# Reading the interface of a minibinder for cytochrome C

The target is cytochrome C from Bacteroidota, possibly a single domain of it: MMVPKKKRSIDSSKILSFCYRNSLMLLCLFATACASDEEVKYEQYVISGAEIYKKNCSNCHGLDGSGLRNLYPPIKGSTYLEDKNKLVCIIKNGLQGPINVAGKTYNQKMPAAKGLYDLDIAQLITFLNDKWGSSKKIVEVGDVAGVECE

The starting design is a minibinder of 74 residues: DRRRRRFIRIQFEDLIEYVKAQGGSSRNRRAIRLLQKLIRAFERGDKAGQRAVIRRLMAVDPYLARMADRALAQ

Structure prediction before any mutation:
């Protein structure tokens, strides 16, 4: 009487056993390590910044950062993302008068975001850079607080 | 959850480093001690203690207190 036992000739459990037998097992174990404090902070700054943007900015600039034709400039593709200090001051103080963004002139007043503190602004700018900028670096509270605005 | 709580603790530690960078005044040292107390109340889940520390921090540095309160809400 033969009993079939051929259920595990090639499956994922054999791959797991292989990991136990060499240095790849040690690398697999390290891959399950908790995220660093820096990684946790960056991800949460982006998440919190996204919520700040949605609540405070998206009505004018759009959820996709495209702005609104001749009224509100785009954030996506704007060179204003390249100057963090100027961006901090625009958020804190607002902006009025004609500006040029992506080859177009805009003259709609941007109100100051008076309900935002330096931590909020740091998270907001980290999000803007993550989504539409070239930098993937955290903006620190001290970076925002250190900016002198006119 | 554990990730959110870790993030909130990290934000308080960042606020402590921010205050340290402003200098070693007696007011700043008191603000740092209050932020450390806030971390301990947060780690215990002591909501009343958190509110009490925020009120004390309001008397020392109102802007810092508002940032700490905003961090608790995240």
């Amino acid at each position: 009487m033969m009993v079939p036992k051929k259920k595990r000739s090639i499956d994922s459990s054999k791959i797991l056993s292989f990991c136990y037998r060499n240095s790849l097992m040690l690398l697999c174990l390290f891959a399950t390590a908790c995220a660093s404090d820096e990684e946790v902070k960056y991800e949460q700054y982006v998440i919190s910044g996204a919520e700040i943007y949605k609540k405070n900015c998206s009505n004018c600039h759009g959820l996709d950062g495209s702005g609104l034709r001749n009224l509100y400039p785009p954030i996506k593709g704007s060179t204003y993302l390249e100057d963090k200090n100027k961006l901090v001051c625009i958020i804190k103080n607002g902006l009025q008068g004609p500006i040029n963004v992506a080859g177009k002139t805009y003259n709609q007043k941007m109100p100051a975001a008076k309900g935002l503190y330096d931590l909020d602004i740091a998270q907001l700018i980290t999000f803007l850079n993550d989504k539409w900028g070239s930098s993937k670096k955290i903006v620190e509270v001290g970076d925002v607080a250190g900016v002198e605005c006119e | 959850d554990r990730r959110r709580r870790r993030f909130i603790r990290i934000q308080f530690e960042d606020l402590i480093e921010y205050v340290k960078a402003q200098g070693g005044s007696s007011r700043n040292r008191r603000a740092i001690r209050l932020l450390q107390k806030l971390i301990r109340a947060f780690e215990r889940g002591d909501k009343a203690g958190q509110r009490a520390v925020i009120r004390r921090l309001m008397a020392v540095d109102p802007y810092l207190a508002r940032m700490a309160d905003r961090a608790l809400a995240q």

The binder meets the site with two helices. Helix 1 lies along target D37, V40, K41, Q44 and Y45, a mix of charged groups and nonpolar surface, and reaches toward target E140 and V141. Helix 4 covers target Y117 and L119 and their acidic neighbours, D118 and D120.

All structures and effects of sequence changes described here are computed rather than measured. Each candidate is made from the template, meaning the best design so far, and is judged against it. Changes are always in the binder, and target residues are labelled as such.

## Helix 4 and the near end of helix 1

Q: Binder Y63 rests against target Y117 and D118, hydrogen bonding to both the backbone and side chain of the latter. What is your call on Y63F: keep, cut, or indifferent?

A: Cut; predicted binding worsens. The candidate has no reliable placement on the target, so its contacts cannot be read. Phenylalanine lacks only the hydroxyl, which suggests that tyrosine's hydrogen bonding matters here.

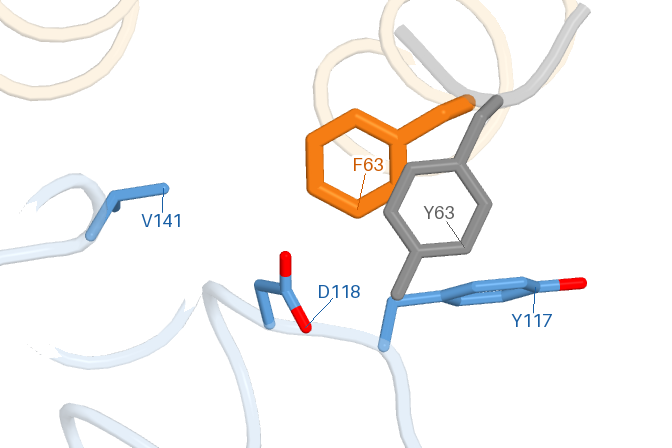
Y63F is laid onto the earlier design's pose, with the old side chain gray, the new one orange, and target Y117, D118 and V141 blue. These views use one predicted model apiece and draw its polar contacts as dashes; the text goes by what most predictions agree on, which may be fewer bonds.

Q: Binder I10 sits against target D37, V40 and K41. What happens to binding when the binder carries I10S?

A: Predicted binding stays about level, and the template is unchanged. The small, polar serine makes no lasting contact. Binder R3 also loses its salt bridge to target E43, and binder R6 lets go of target A35 and V40. These contacts apparently contribute little in this template.

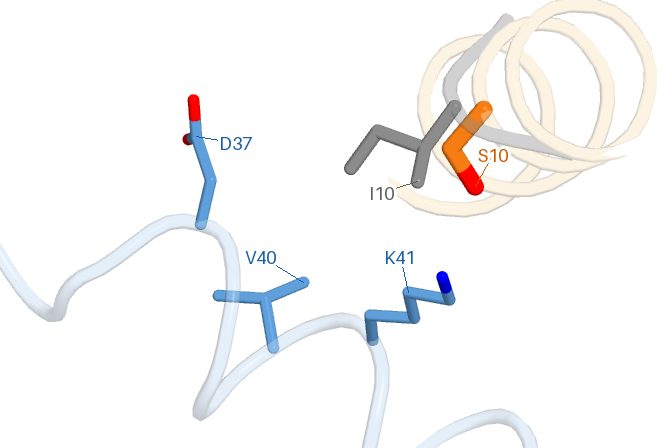
I10S is shown with target D37, V40 and K41.

Q: Binder F7 lies across target K41, Q44 and Y45, a turn from where binder I10 meets target D37, V40 and K41. If F7H and I10A were the only differences from the template, would binding remain the same?

A: No, it is predicted to decrease, and the modelled complex becomes too uncertain to interpret. Both changes reduce hydrophobic surface. The tolerance of serine at position 10 casts suspicion on the more polar histidine, but neither change is tested alone.

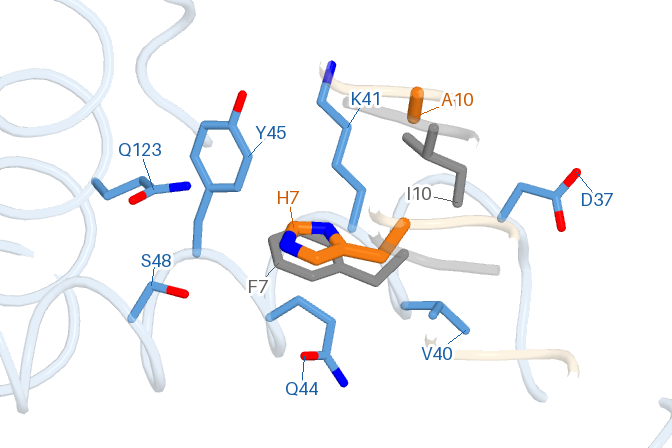
F7H and I10A are shown with target D37, V40, K41, Q44 and Y45.

Q: Binder F7 contacts target K41, Q44 and Y45, while binder M67 lies against target Y117, D118 and L119. What is your call on F7I with M67K: keep, cut, or indifferent?

A: Keep; predicted binding improves greatly, and this candidate becomes the template. Binder I7 touches target Q44, and binder K67 forms a salt bridge with target D120. The binder also shifts, bringing its D14 against target Y45 and its Y18 against target Y117 and L119. Binder D14 moves away from the like charge of target E140, while binder R6 loses target V40 and binder Q11 loses its hydrogen bond to target Q123.

A smaller residue at position 7 may let helix 1 settle differently, and lysine suits an acidic neighbourhood. This pair alone cannot show which change is responsible.

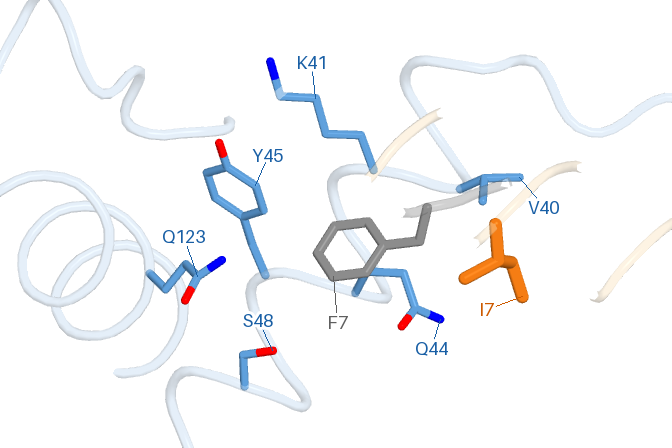
F7I is shown with target V40, K41, Q44, Y45, S48 and Q123.

## The middle of helix 1

Q: Binder D14 touches target K41 and Y45 and makes a salt bridge with that lysine. What happens to binding when the binder carries D14I?

A: Predicted binding improves, and D14I joins F7I and M67K in the template. Binder I14 nestles among target K41, Y45 and L119. Binder Q11 now leans on target Q44 and binder A21 on target V141, although binder Y18 leaves target Y117. An aromatic ring, a leucine and the hydrocarbon stem of a lysine make a largely nonpolar patch, and covering it is probably worth more than the salt bridge.

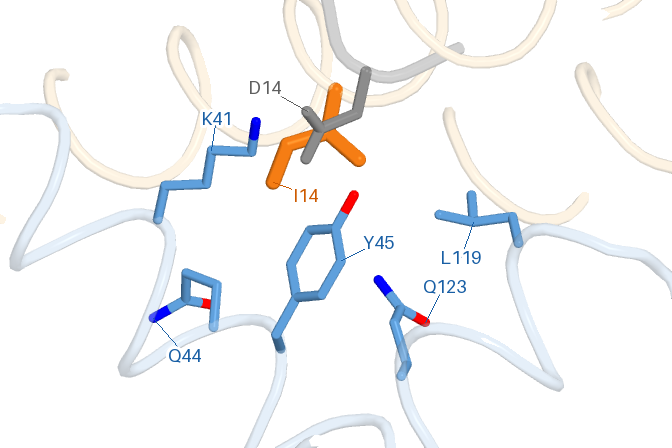
D14I is shown with target K41, Q44, Y45, L119 and Q123.

## The binder's basic side chains

Q: Binder R6 hydrogen bonds to the backbone of target A35 and pairs with the charge of target D37. If R6Q were the only difference from the template, would binding remain the same?

A: Yes, it is predicted to stay about the same, so the template retains R6. Glutamine preserves the backbone bond, hydrogen bonds to target D37 and touches target V40. A neutral polar side chain seems able to stand in for the charged one.

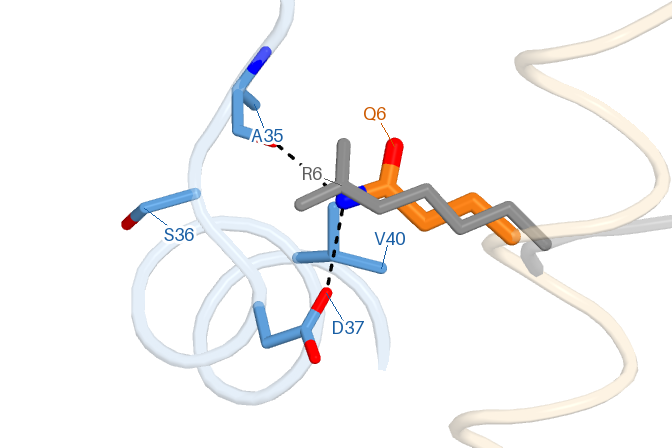
R6Q is shown with target A35, S36, D37 and V40.

Q: On helix 4, binder K67 forms a salt bridge with target D120. What is your call on K67Q: keep, cut, or indifferent?

A: Indifferent; predicted binding is essentially flat, and K67 stays. Glutamine only grazes target D120, so the salt bridge looks dispensable. The earlier gain may therefore owe more to F7I, or to removing methionine, than to adding a positive charge.

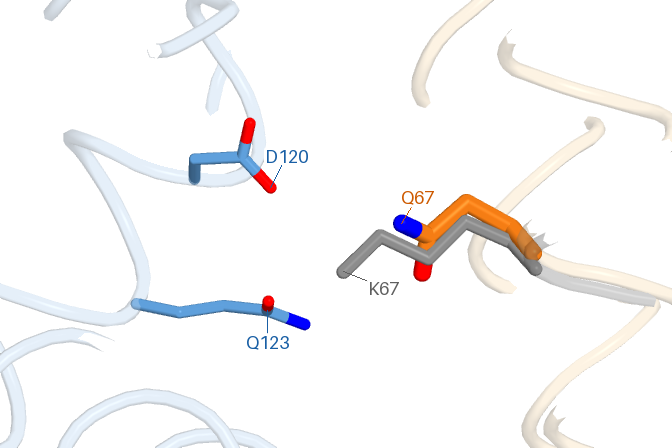
K67Q is shown with target D120 and Q123.

Q: Binder R9, on helix 1, has no consistent contact with the target. What happens to binding when the binder carries R9M?

A: Predicted binding deteriorates, and the change is dropped. Methionine finds no stable partner either, and binder Q11 no longer nestles against target Q44. Direct contacts do not explain the result, though arginine might offer longer-range attraction to the target's acidic residues.

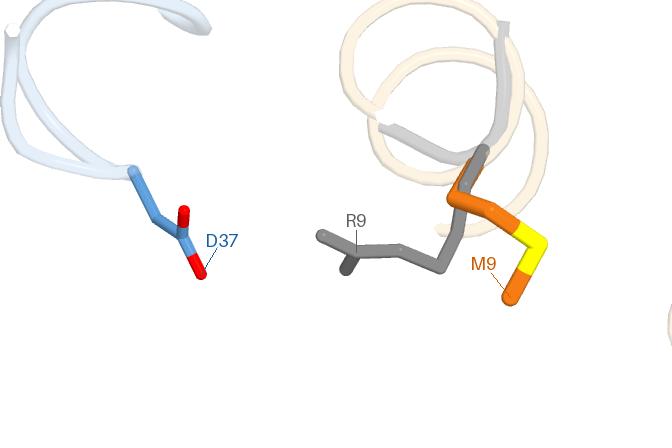
R9M is shown with target D37.

Q: Binder R29 sits on helix 2, clear of the target. If R29K were the only difference from the template, would binding remain the same?

A: Yes, modelled binding is about equal, and the template stands. Lysine also stays out of contact, so swapping one positive residue for another here probably leaves the interface undisturbed.

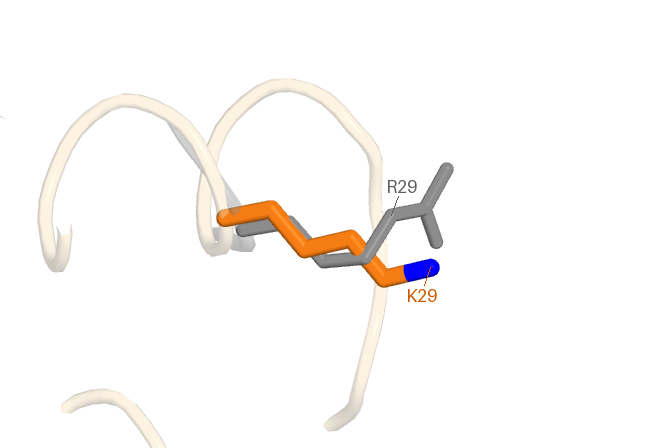
R29K is shown with no target residue near enough to draw.

## Helix 1 beside target K41, L119 and E140

Q: Binder L15 just brushes target L119. What is your call on L15M: keep, cut, or indifferent?

A: Indifferent; predicted binding is roughly flat, and L15 remains. Methionine makes no persistent contact, while binder K67 picks up one with target L119. Position 15 appears peripheral enough to accept a hydrophobic residue of similar size.

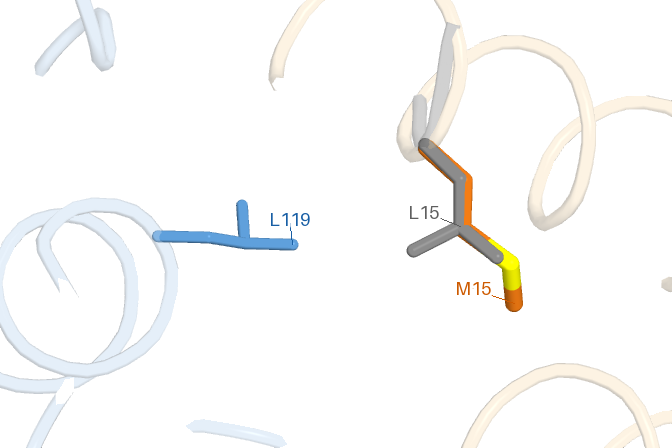
L15M is shown with target L119.

Q: Binder E17 makes a salt bridge with target K41 but also lies near the negative charge of target E140. What happens to binding when the binder carries E17L?

A: Binding is expected to deteriorate, so E17 stays. Leucine makes only glancing contact with target K41. Binder Q11 loses its packing against target Q44, and binder R70 loses a salt bridge it makes to target E51 in the template. The attraction to the lysine likely outweighs any repulsion between the glutamates.

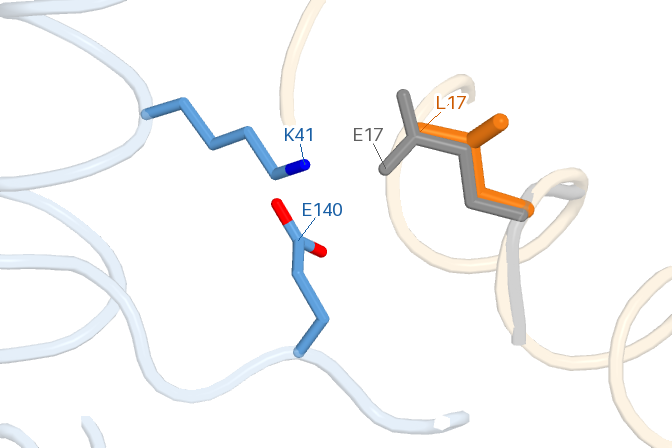
E17L is shown with target K41 and E140.

Q: Binder L15 skims target L119, and binder E17 pairs with target K41 near target E140. If L15V and E17K were the only differences from the template, would binding remain the same?

A: No, it is predicted to fall sharply, and neither change is kept. Binder V15 has no regular partner, and binder K17 puts a positive charge beside target K41. Binder A21 comes off target V141, though binder K67 gains a hydrogen bond to target Q123. Turning attraction into repulsion is a plausible cause, but valine, which favors helices less than leucine does, may contribute.

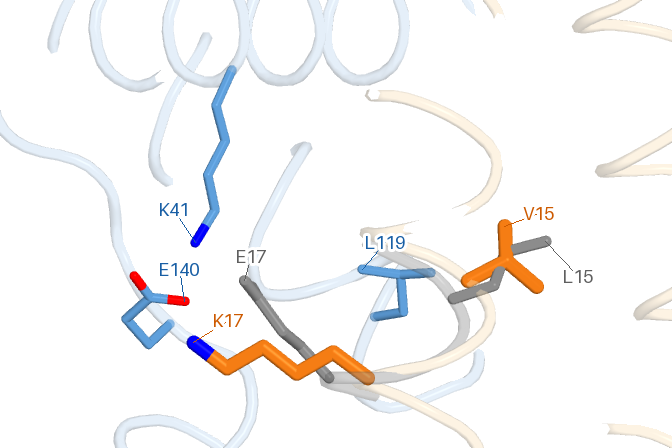
E17K and L15V are shown with target K41, L119 and E140.

## Across the faces of helices 1 and 4

Q: Binder R6 bonds to the backbone of target A35 and forms a salt bridge with target D37, while binder K67 forms one with target D120. What is your call on R6Q with K67Q: keep, cut, or indifferent?

A: Indifferent; computed binding is about flat, and the template keeps both basic residues. Binder Q6 again hydrogen bonds to target A35 and D37 and touches target V40, while binder Q67 scarcely reaches target D120. Since both salt bridges can go together, it seems unlikely that one was merely covering for the other.

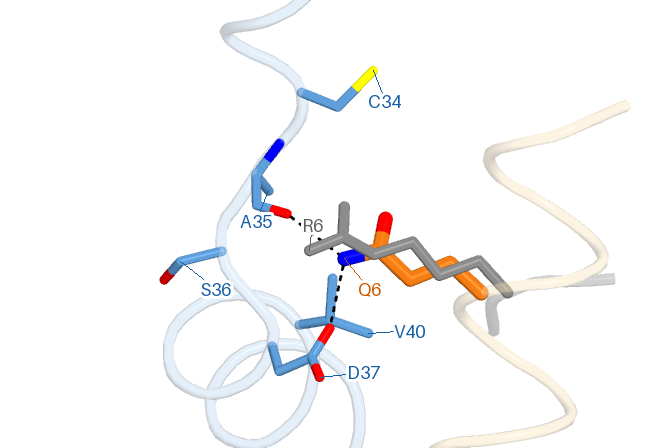
R6Q is shown with target C34, A35, S36, D37 and V40.

Q: Binder I7 rests on target Q44. What happens to binding when the binder carries I7Y?

A: Predicted binding deteriorates greatly, so I7 stays. Tyrosine lies against target V40 and makes a backbone hydrogen bond with target Q44. Binder I14 also gains contact with that glutamine, but binder Q11 loses its hydrogen bond to it. The bulky ring may disturb how helix 1 sits, which would fit the poorer showing of designs with phenylalanine or histidine here.

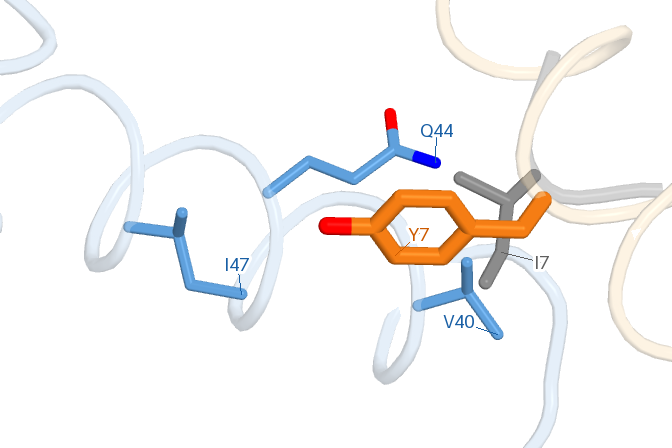
I7Y is shown with target V40, Q44 and I47.

Q: Binder R9 has no settled target partner, while binder E17 pairs with target K41 close to target E140. If R9Y and E17W were the only differences from the template, would binding remain the same?

A: No, a large decrease is predicted, and the template stands. Binder Y9 remains unengaged, binder W17 only grazes target E140, and binder A21 loses target V141. Losing the salt bridge probably hurts, but single replacements at both positions have already proved costly, so the blame may be shared.

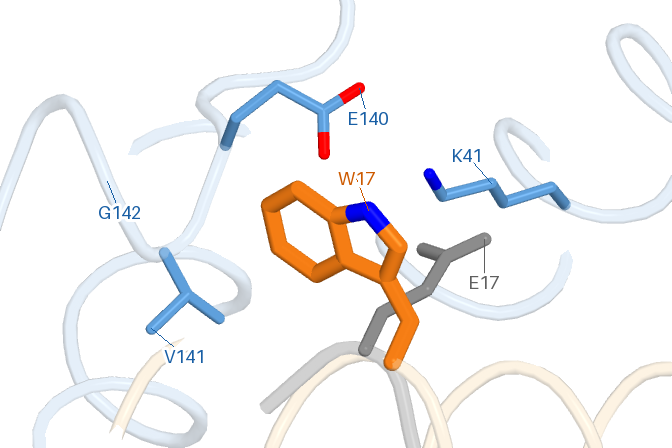
E17W is shown with target K41, E140, V141 and G142.

Q: Binder I14 sits among target K41, Y45 and L119, and binder K67 pairs with target D120. What is your call on I14A with K67Q: keep, cut, or indifferent?

A: Cut; predicted binding worsens greatly. Alanine hardly reaches target Y45 and L119, and binder Q67 holds no contact. Binder Q11 loses its hydrogen bond to target Q44 and binder A21 leaves target V141, although binder Y18 regains target Y117. Because K67Q alone makes little difference, the lost nonpolar bulk at position 14 is the likely cause.

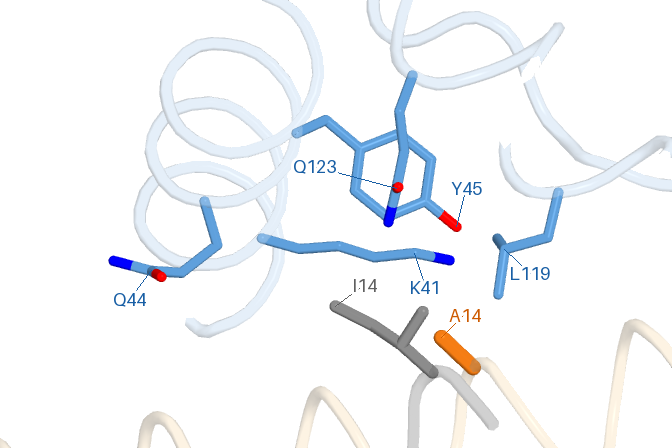
I14A is shown with target K41, Q44, Y45, L119 and Q123.

Q: In this template, binder Y63 lies against target Y117 and D120 and hydrogen bonds to the aspartate. What happens to binding when the binder carries Y63R?

A: Predicted binding deteriorates steeply, and Y63 stays. Arginine still touches target Y117 and forms a salt bridge with target D120, but binder R70 loses its bridge to target E51. A flexible charged chain apparently cannot replace a rigid ring tipped with a hydroxyl.

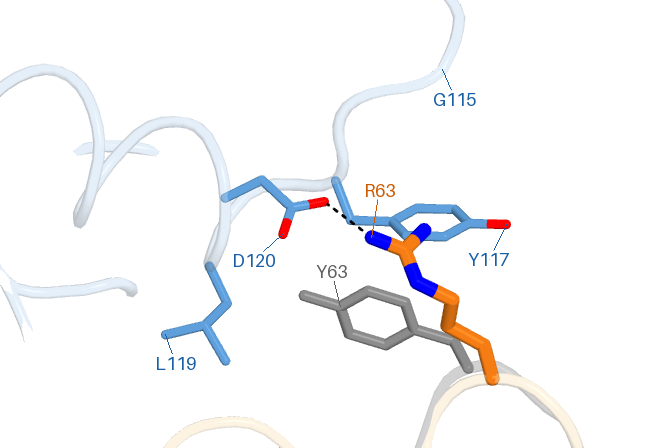
Y63R is shown with target G115, Y117, L119 and D120.

## The whole interface

The best design carries F7I, D14I and M67K. It is predicted to bind far better than the starting design, and its interface is modelled with confidence.

Its sequence is: DRRRRRIIRIQFEILIEYVKAQGGSSRNRRAIRLLQKLIRAFERGDKAGQRAVIRRLMAVDPYLARKADRALAQ

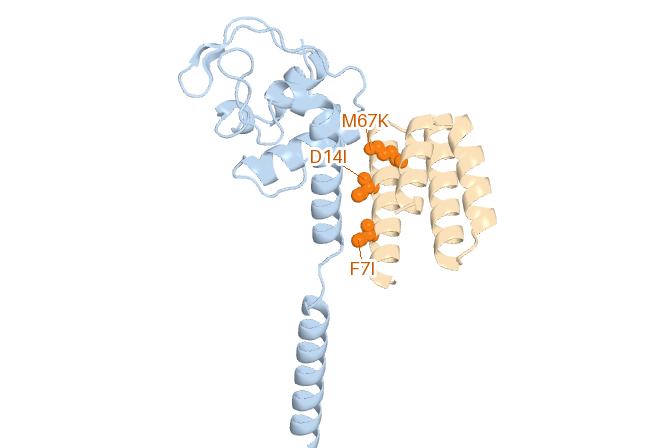
The whole final complex is shown with the target pale blue, the binder pale orange, and the side chains that differ from the start as orange spheres.

On helix 1, the predictions favor a substantial nonpolar side chain at binder position 14, where isoleucine covers target K41, Y45 and L119. They favor a compact one at position 7, against target Q44, and glutamate at position 17 to pair with target K41. On helix 4, they favor tyrosine at position 63, offering a ring to target Y117 and a hydrogen bond to target D120.

Several weaker candidates lose the contacts of binder Q11, A21 or R70 with target Q44, V141 and E51, respectively. These look worth preserving, though none is tested directly. Binder R9 is also favored, for reasons its contacts do not reveal. Binder positions 6 and 67 accept glutamine, 15 accepts methionine and 29 accepts lysine, while 10 accepts serine in the starting design.

The predictions argue against an aromatic ring at binder position 7, a tiny or acidic residue at 14, a hydrophobic or positive residue at 17, and giving up either the ring or the hydroxyl at 63.